The target was the tRNA threonylcarbamoyladenosine biosynthesis protein TsaE from Magnetococcaceae.

Target sequence: MAAEGMLLTSESEEETARIAAALAQCVFEQTPEGLVIALHGDLGAGKTAFARGFVYAMGTPESTAVTSPTFTLLNPYEQGRMPLFHYDLYRLADAEELTLAGADEPLDGRSGAALVEWPQRAAELLPVDRLEITLAHQSPEQPNLRAVRFAALGPRSAAVLNALQTQWNSNRP

Starting nanobody (VHH), numbered sequentially along the chain: QVQLQESGGGLVQPGGSLRLSCAASGTTVKINEMGWYRQAPGKERELVASIFPSGVTVYAESVEGRFTISRDNVKNTLYLQMNSLKPEDTAMYYCRDFYGESWGQGTQVTVSS

Folding the sequences together gives this model.
Amino acid sequence: MAAEGMLLTSESEEETARIAAALAQCVFEQTPEGLVIALHGDLGAGKTAFARGFVYAMGTPESTAVTSPTFTLLNPYEQGRMPLFHYDLYRLADAEELTLAGADEPLDGRSGAALVEWPQRAAELLPVDRLEITLAHQSPEQPNLRAVRFAALGPRSAAVLNALQTQWNSNRP
Amino acid sequence: QVQLQESGGGLVQPGGSLRLSCAASGTTVKINEMGWYRQAPGKERELVASIFPSGVTVYAESVEGRFTISRDNVKNTLYLQMNSLKPEDTAMYYCRDFYGESWGQGTQVTVSS
């Protein structure tokens, strides 16, 4: 069964990081050449916890701080199991800025995994086949409870999402 | 600024169908992820379904196969088609714009024999 969309519930930043770690394993196994993952959500929705879980699961040592690269646009992590590129495009003026900085190549999804915060700032540079993830609080009364929604926009991202769905269902009681 | 107006709720027998509507203004339903939540008495509000700008949909396990989320970009309206309704589907149903974090006032669905 090919999944195009999936919903998971997270009760904490730790669980958000565990979801991200499971996704990282699926990316490594299904798309070892890379994949673009567009990460949507407002401040406080858990994007940093997701990024940290993803980066550490790819093999970056936990002694390495993982923070959003809001001012630098891109943090590469090349010592893990595959090249990994963490973008924060909040301050991006236009997509040409990425090209001029020499930072656009990993967004093809074939030079490693690219985890992209604020992806709308460079939507025209993102490949059609990508994984879209939205983090949002489920209820104002429960600020730790998040709905994590996934949309796979092409066959490579769909293979990753199908693997995640299978793995996540198998690991639940 | 953003206004969401739900309608289409009511009383229905088990196995029946209802179609909920959410008329939006101050936002555009095709640009943002939009969704339906529900809250039954004494329970927490839960996501029922959402639709991405791409058109990809996601559903809670409890409603998958029975409910269908859709949108009409011309009318700027979000829909929830609810089939094979069960007493457990009784709840206040809310429309939500995820980027604007706006909620509608809700529409009551009651499934009772």
């Amino acid at each position: 069964m090919a999944a195009e969309g999936m919903l998971l519930t997270s009760e904490s930043e730790e669980e958000t990081a565990r979801i991200a770690a499971a996704l990282a394993q699926c990316v490594f196994e299904q798309t070892p050449e890379g994949l673009v993952i567009a990460l949507h959500g407002d401040l406080g929705a858990g994007k940093t916890a997701f990024a940290r879980g993803f980066v550490y699961a790819m093999g970056t040592p936990e002694s390495t701080a993982v923070t959003s690269p809001t001012f630098t646009l891109l943090n590469p992590y090349e010592q893990g199991r595959m090249p990994l590129f963490h973008y924060d495009l909040y301050r991006l003026a236009d997509a040409e800025e990425l090209t001029l900085a020499g930072a656009d190549e990993p967004l093809d999804g074939r030079s490693g995994a690219a985890l992209v915060e604020w992806p709308q700032r460079a939507a025209e540079l993102l490949p059609v086949d990508r994984l879209e993830i939205t983090l949002a609080h489920q209820s104002p009364e429960q600020p730790n409870l998040r709905a994590v929604r996934f949309a796979a926009l092409g066959p490579r991202s769909a293979a990753v999402l199908n693997a995640l769905q299978t793995q996540w269902n198998s690991n639940r009681p | 600024q953003v206004q969401l107006q739900e309608s289409g709720g009511g009383l229905v027998q088990p196995g029946g169908s209802l179609r909920l509507s959410c008329a939006a203004s101050g936002t555009t339903v095709k640009i943002n992820e939009m969704g339906w939540y529900r809250q039954a008495p004494g329970k927490e509000r839960e996501l029922v379904a959402s639709i991405f700008p791409s058109g990809v949909t996601v559903y809670a396990e409890s409603v998958e196969g029975r409910f269908t989320i859709s949108r009409d970009n011309v009318k700027n309206t979000l829909y929830l088609q609810m089939n094979s309704l069960k007493p457990e589907d009784t709840a206040m149903y809310y429309c939500r714009d995820f980027y604007g974090e706006s909620w509608g006032q809700g529409t009551q669905v009651t499934v009772s024999s």

All structures and binding effects described here were predicted by computation, not measured.

The first mutant carried V56K in the binder's CDR2, where the valine lay against target E4 and A151. Predicted binding was much weaker, and the starting design remained the parent sequence. The mutant could not be placed on the target with confidence. A lysine might have paired with E4, but burying part of a long, charged chain beside A151 probably cost more than that could repay.

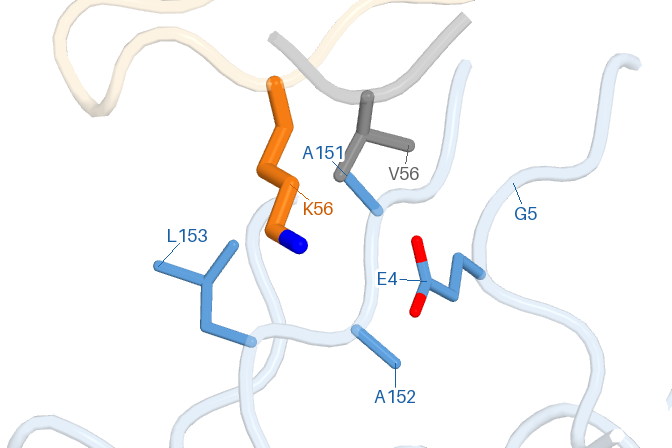
V56K beside target E4, G5, A151, A152 and L153, with the old side chain in gray, the new one in orange and target residues in blue. The close-ups each come from a single predicted structure, whose polar contacts are dashed; some don't hold up in repeat predictions, and the text doesn't count them.

R96I replaced a CDR3 arginine that hydrogen-bonded to the backbone of target H137. The prediction was essentially unchanged, and the mutation was not kept. Isoleucine made no lasting contact with the target, which suggested that the arginine's hydrogen bond contributed little in this background.

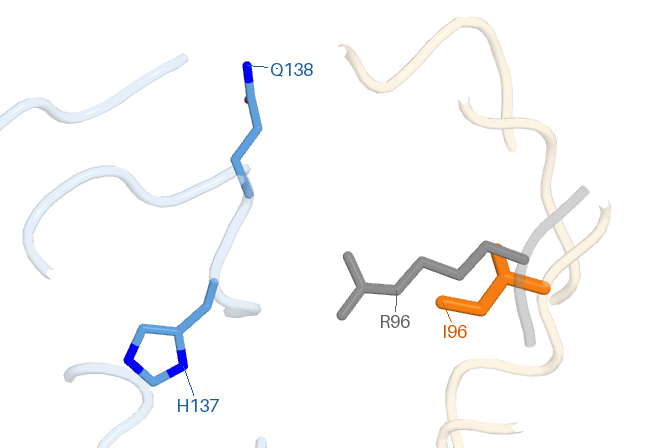
R96I with target H137 and Q138.

The next mutant combined K30R in CDR1 with V56I in CDR2. K30 had no consistent partner on the target, while V56 touched target E4 and A151. The pair came out about level with the parent sequence in the prediction and was set aside. R30 found no partner either, and I56 met the same residues as valine. Position 56 thus appeared to accept a slightly larger branched, nonpolar side chain.

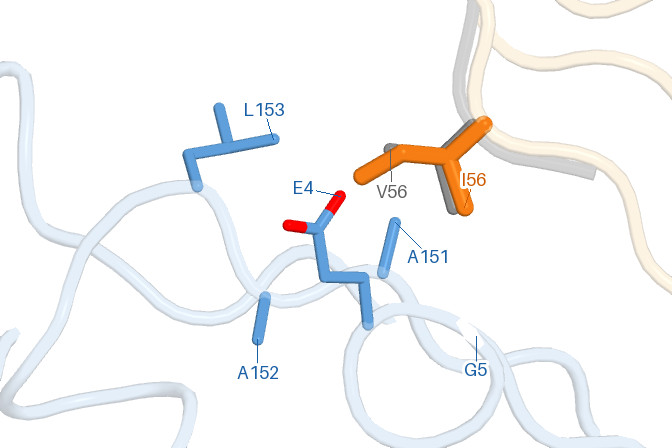
V56I with target E4, G5, A151, A152 and L153.

F52E put an acid in place of the CDR2 phenylalanine that rested on target R149, F150 and A151. The result was a large predicted loss, so F52 stayed. No reliable binding arrangement emerged. Although a glutamate could in principle pair with R149, this patch seemed to need the broad nonpolar face of the ring.

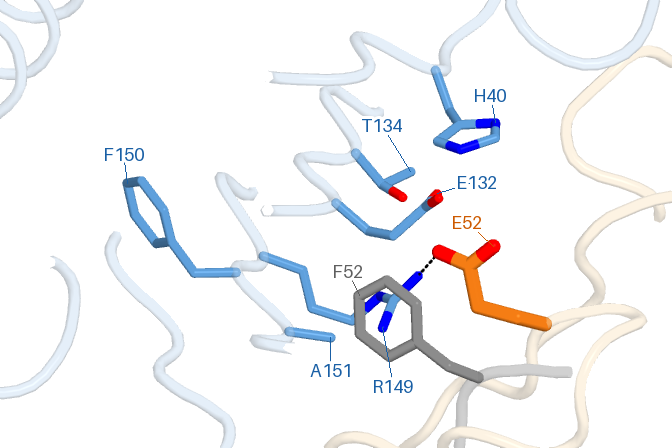
F52E with target E132, T134, R149, F150 and A151.

Y99W changed a CDR3 tyrosine that had no persistent contact with the target. This mutant came out ahead in the prediction and became the parent sequence. The tryptophan lay against target H40 and Q120 and hydrogen-bonded to target T134, while binder V58 lost its contact with target R149. The larger indole probably reached a surface that tyrosine could not, offering both a flat face for packing and an NH to donate a hydrogen bond.

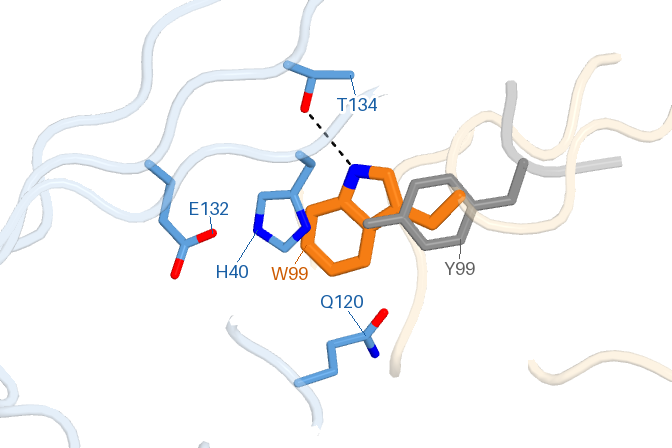
Y99W with target H40, Q120, E132 and T134.

S54T added a methyl group to a CDR2 serine that only grazed target L153. It was predicted to destabilize the complex severely and was dropped. The threonine actually made fuller contact with L153, so the contacts did not explain the loss. One possibility was that a β-branched residue suited the shape of this loop poorly.

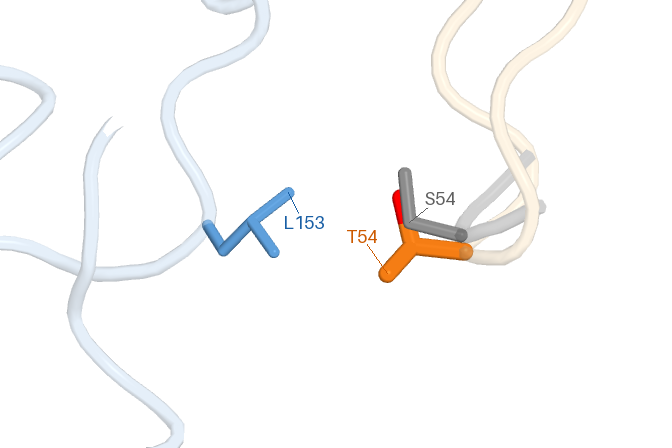
S54T next to target L153.

V56Y introduced an aromatic ring where the CDR2 valine met target E4 and A151. The mutant fell far behind in the prediction, and valine was retained. Its position on the target was left uncertain. Taken with the lysine and isoleucine mutants, this pointed to a site with room for a compact aliphatic group, but not for a long or bulky one.

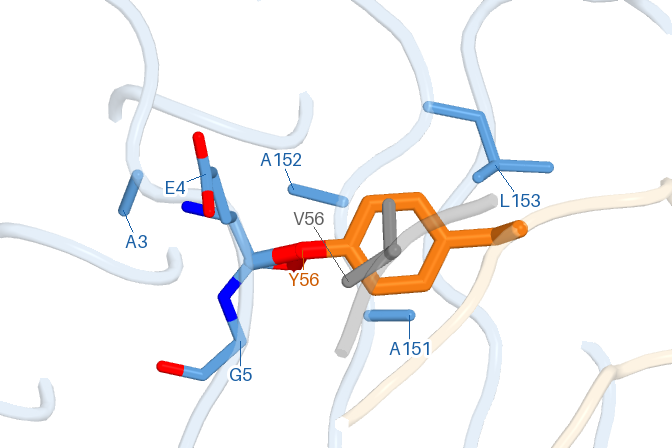
V56Y with target A3, E4, G5, A151, A152 and L153.

F52L and W99Y were made together. In the parent sequence, F52 of CDR2 covered target E132, R149, F150 and A151, and W99 of CDR3 engaged target H40, Q120 and T134. Predicted binding was far weaker, and neither mutation was carried forward. No convincing complex was obtained. Because W99Y restored the original residue, this mutant differed from the starting design only by F52L. The failure to settle on the target therefore probably came from the leucine, suggesting that hydrophobicity alone could not replace the ring at position 52.

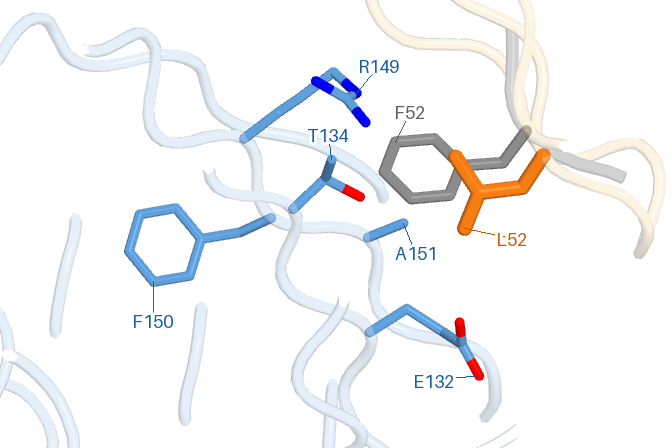
F52L with target E132, T134, R149, F150 and A151.

V58L lengthened a CDR2 side chain that sat against G5, M6 and L7 near the target's N-terminus. It gave a predicted loss and was not adopted. Leucine still touched G5 and M6 but exchanged L7 for target R149. The shorter, β-branched valine may simply have fitted more closely along this target strand.

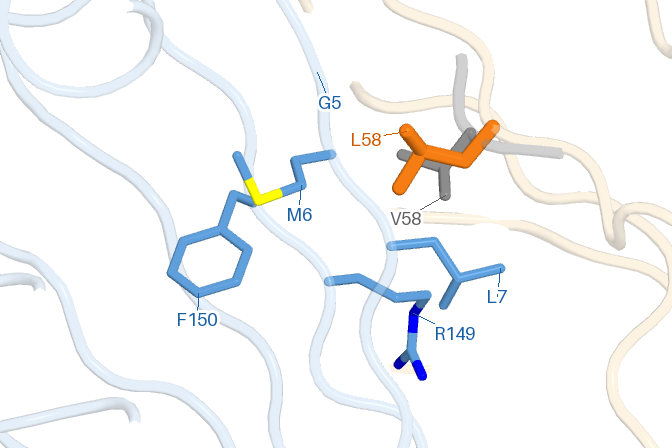
V58L with target G5, M6, L7, R149 and F150.

S50Q altered a CDR2 serine that made only glancing contact with target R149. The mutant came out far behind in the prediction, leaving the parent sequence as it was. It had no well-defined binding mode. Glutamine may have crowded R149, which binder E33, L47, F52 and F98 already surrounded.

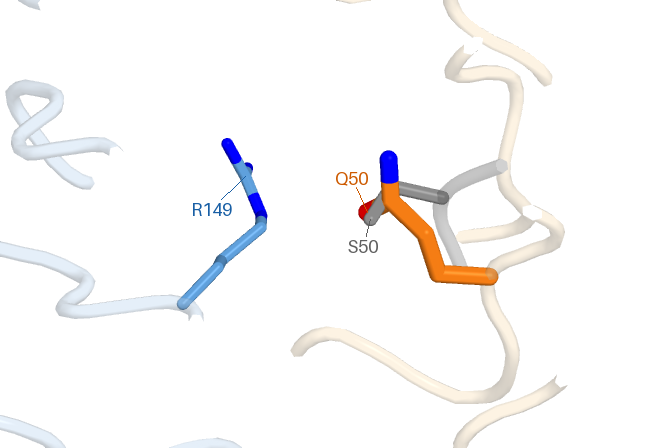
S50Q next to target R149.

W99I exchanged the CDR3 tryptophan, which touched target H40 and Q120 and hydrogen-bonded to target T134, for a branched aliphatic residue. Predicted binding was weaker, and tryptophan stayed. Isoleucine held no steady contact, and a salt bridge that binder R96 made with target D42 in the parent sequence also disappeared. The side chain was probably too short to reach this surface, and it had no hydrogen-bond donor.

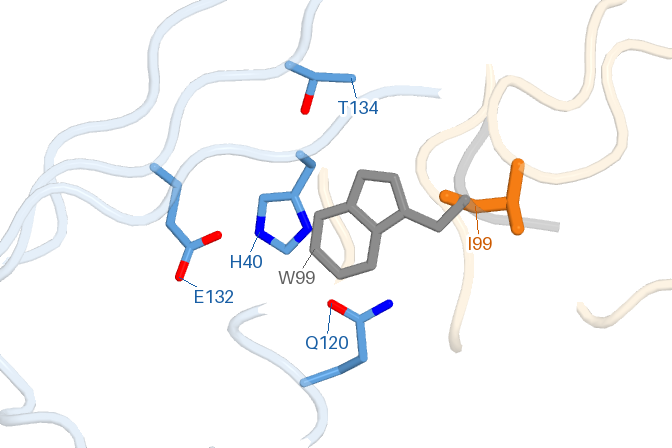
W99I with target H40, Q120, E132 and T134.

E101R reversed the charge of a CDR3 glutamate that lay against another acid, target D42. A large predicted loss followed, and the mutation was discarded. The mutant found no dependable placement, so there were no contacts to explain the result. Opposite charges might have been expected to attract, but arginine may have been too large here, or unfavorable near binder R96, which already paired with D42.

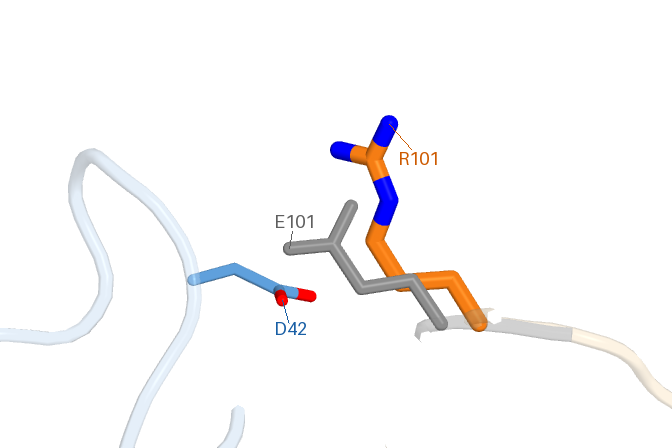
E101R next to target D42.

W99F put a smaller aromatic ring at the CDR3 position that contacted target H40, Q120 and T134. This was predicted to destabilize the complex and was not kept. Phenylalanine did not stay in touch with the target, and target D42 lost both its salt bridge to binder R96 and its packing against binder E101. Aromatic character alone seemed insufficient without the reach or the NH of the indole.

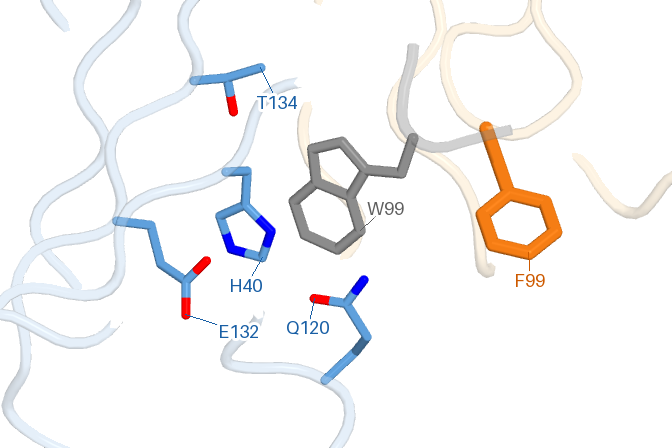
W99F with target H40, Q120, E132 and T134.

Another mutant paired Y59F in CDR2 with W99Q in CDR3. Y59 brushed target L7, while W99 lay on target H40 and Q120 and hydrogen-bonded to target T134. The pair came out behind in the prediction, and the parent sequence stood. F59 still brushed L7, but Q99 only skimmed target D42 and Q120. Binder E61 gained a salt bridge to target R172, while binder R96 lost its own to D42. Removal of the tryptophan was the likelier cause, given the other mutants at position 99, although Y59F was not tested alone.

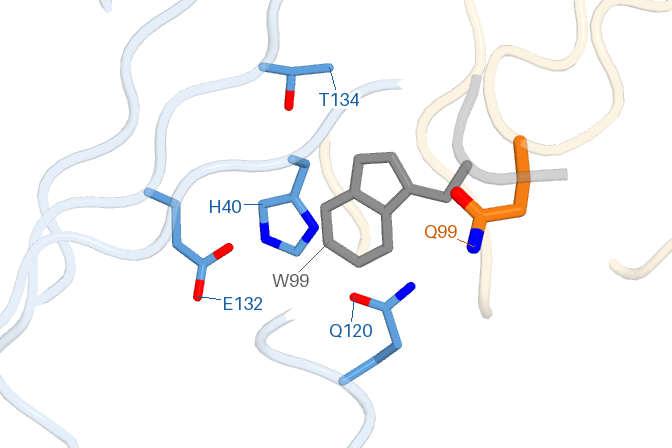
W99Q with target H40, Q120, E132 and T134.

V56I was then combined with E101N. The CDR2 valine touched target E4 and A151, and the CDR3 glutamate sat against the like charge of target D42. Predicted binding was stronger, and both mutations entered the parent sequence. I56 kept the valine's partners, while N101 stayed against D42 and now hydrogen-bonded to it. Replacing a repulsive acid with a small neutral donor was a plausible explanation, especially as V56I had made no clear difference alongside K30R. Neither mutation was tested alone, however, so the gain belonged to the pair.

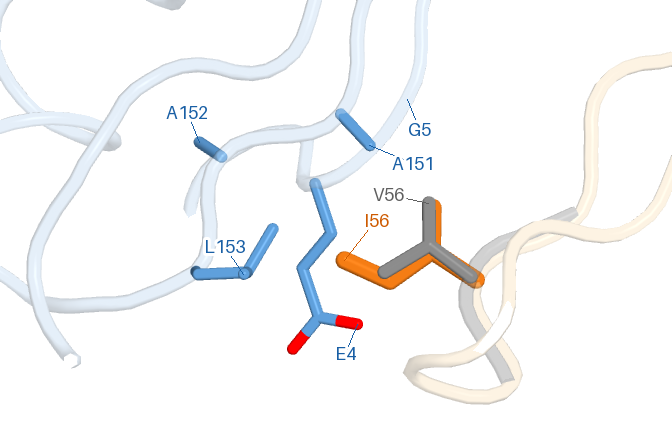
V56I with target E4, G5, A151, A152 and L153.

R96P placed a proline in CDR3, where the arginine by now made only light contact with target A136 and H137. The outcome was a predicted loss, so arginine remained. Proline had no stable target contact. Binder F98 came away from target A136 and R149, and binder W99 left target H40 and touched target D42, while binder L47 gained contact with target A147. Since isoleucine had been tolerated here in the starting design, proline probably did its harm by distorting the backbone and displacing the neighboring loop residues.

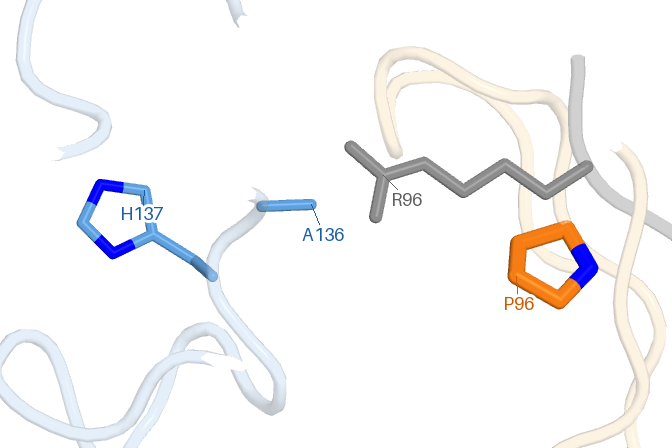
R96P with target A136 and H137.

Y59L and F98K were introduced together. Y59 in CDR2 lightly touched target L7, and F98 in CDR3 rested on target A136 and R149. The mutations were predicted to destabilize the complex greatly, and both were dropped. The binder's orientation on the target could not be established. Repulsion between K98 and R149 was a reasonable explanation, though a contribution from Y59L could not be excluded.

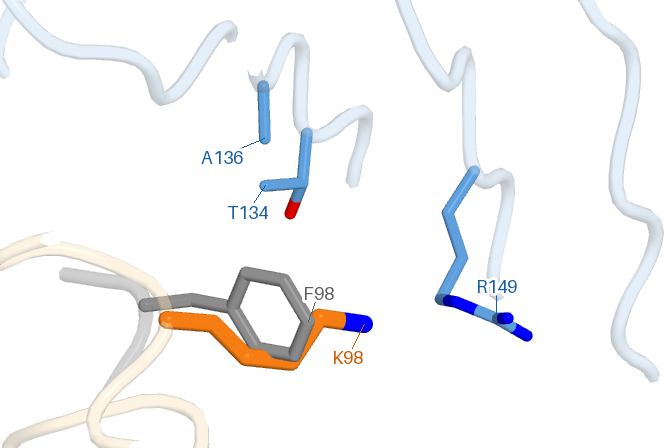
F98K with target T134, A136 and R149.

F98E substituted an acid for the same CDR3 phenylalanine, which lay on target A136 and R149. It produced a large predicted gain and became the parent sequence. E98 stayed against R149 and formed a salt bridge with it. Binder L47 gained a backbone hydrogen bond to target Q138 and a contact with target A147, while binder E33 stopped packing against R149 but kept its salt bridge. The target arginine now had acidic partners from both CDR1 and CDR3, which probably suited it better than the ring had. This also fitted the loss seen in the mutant containing F98K.

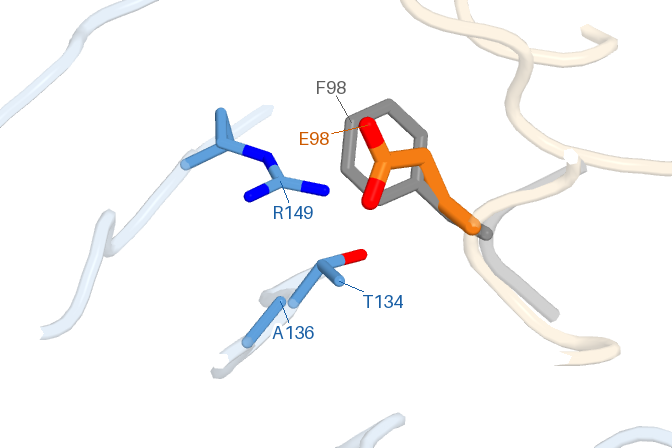
F98E with target T134, A136 and R149.

The best design overall carried V56I, F98E, Y99W and E101N. It came out far ahead of the starting nanobody in the prediction, and its interface was modelled with confidence.

Final sequence: QVQLQESGGGLVQPGGSLRLSCAASGTTVKINEMGWYRQAPGKERELVASIFPSGITVYAESVEGRFTISRDNVKNTLYLQMNSLKPEDTAMYYCRDEWGNSWGQGTQVTVSS

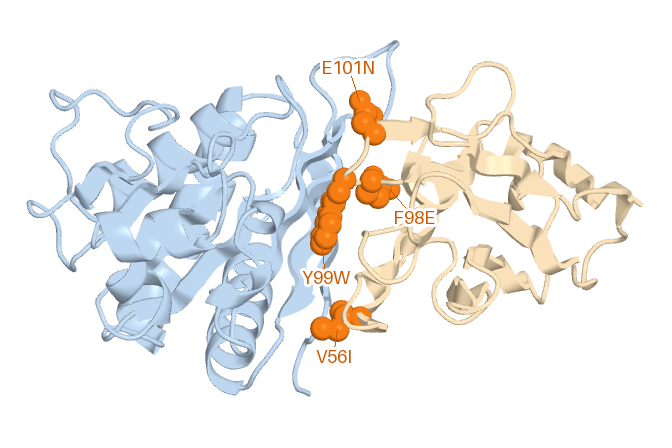
The whole final complex, with the target in pale blue, the binder in pale orange and the side chains changed by V56I, F98E, Y99W and E101N as orange spheres.

Taken together, the predictions favored a binder that covered the target's strands around R149 and met that arginine with acids at binder positions 33 and 98. In CDR3 they also favored tryptophan at 99, which lay on target H40 and hydrogen-bonded to target T134. Tyrosine, phenylalanine and isoleucine all did less well there, as did a double mutant containing glutamine. A small neutral hydrogen-bond donor at 101 appeared to suit target D42, although that evidence came from a paired mutation.

In CDR2 the predictions favored a close, largely nonpolar fit: phenylalanine at 52 over target R149, F150 and A151, valine or isoleucine at 56 beside target E4 and A151, valine at 58 along target G5 and M6, and small serines at 50 and 54. Binder framework residues Y37, E44, R45 and L47 extended the interface to the target loop bearing Q138, S139 and Q142. Like binder E33, they were never varied, so their value was inferred from contacts alone.

The changes to avoid, according to the predictions, were larger side chains at binder positions 50, 54 and 58, long or aromatic ones at 56, loss of the ring at 52, proline at 96 and probably a positive charge at 98. A nearby opposite charge on the target was not enough to justify a charged residue, since V56K, F52E and E101R all gave large predicted losses. Adding a complementary charge was favored only at position 98, where the glutamate was modelled reaching target R149 with the surrounding interface largely intact.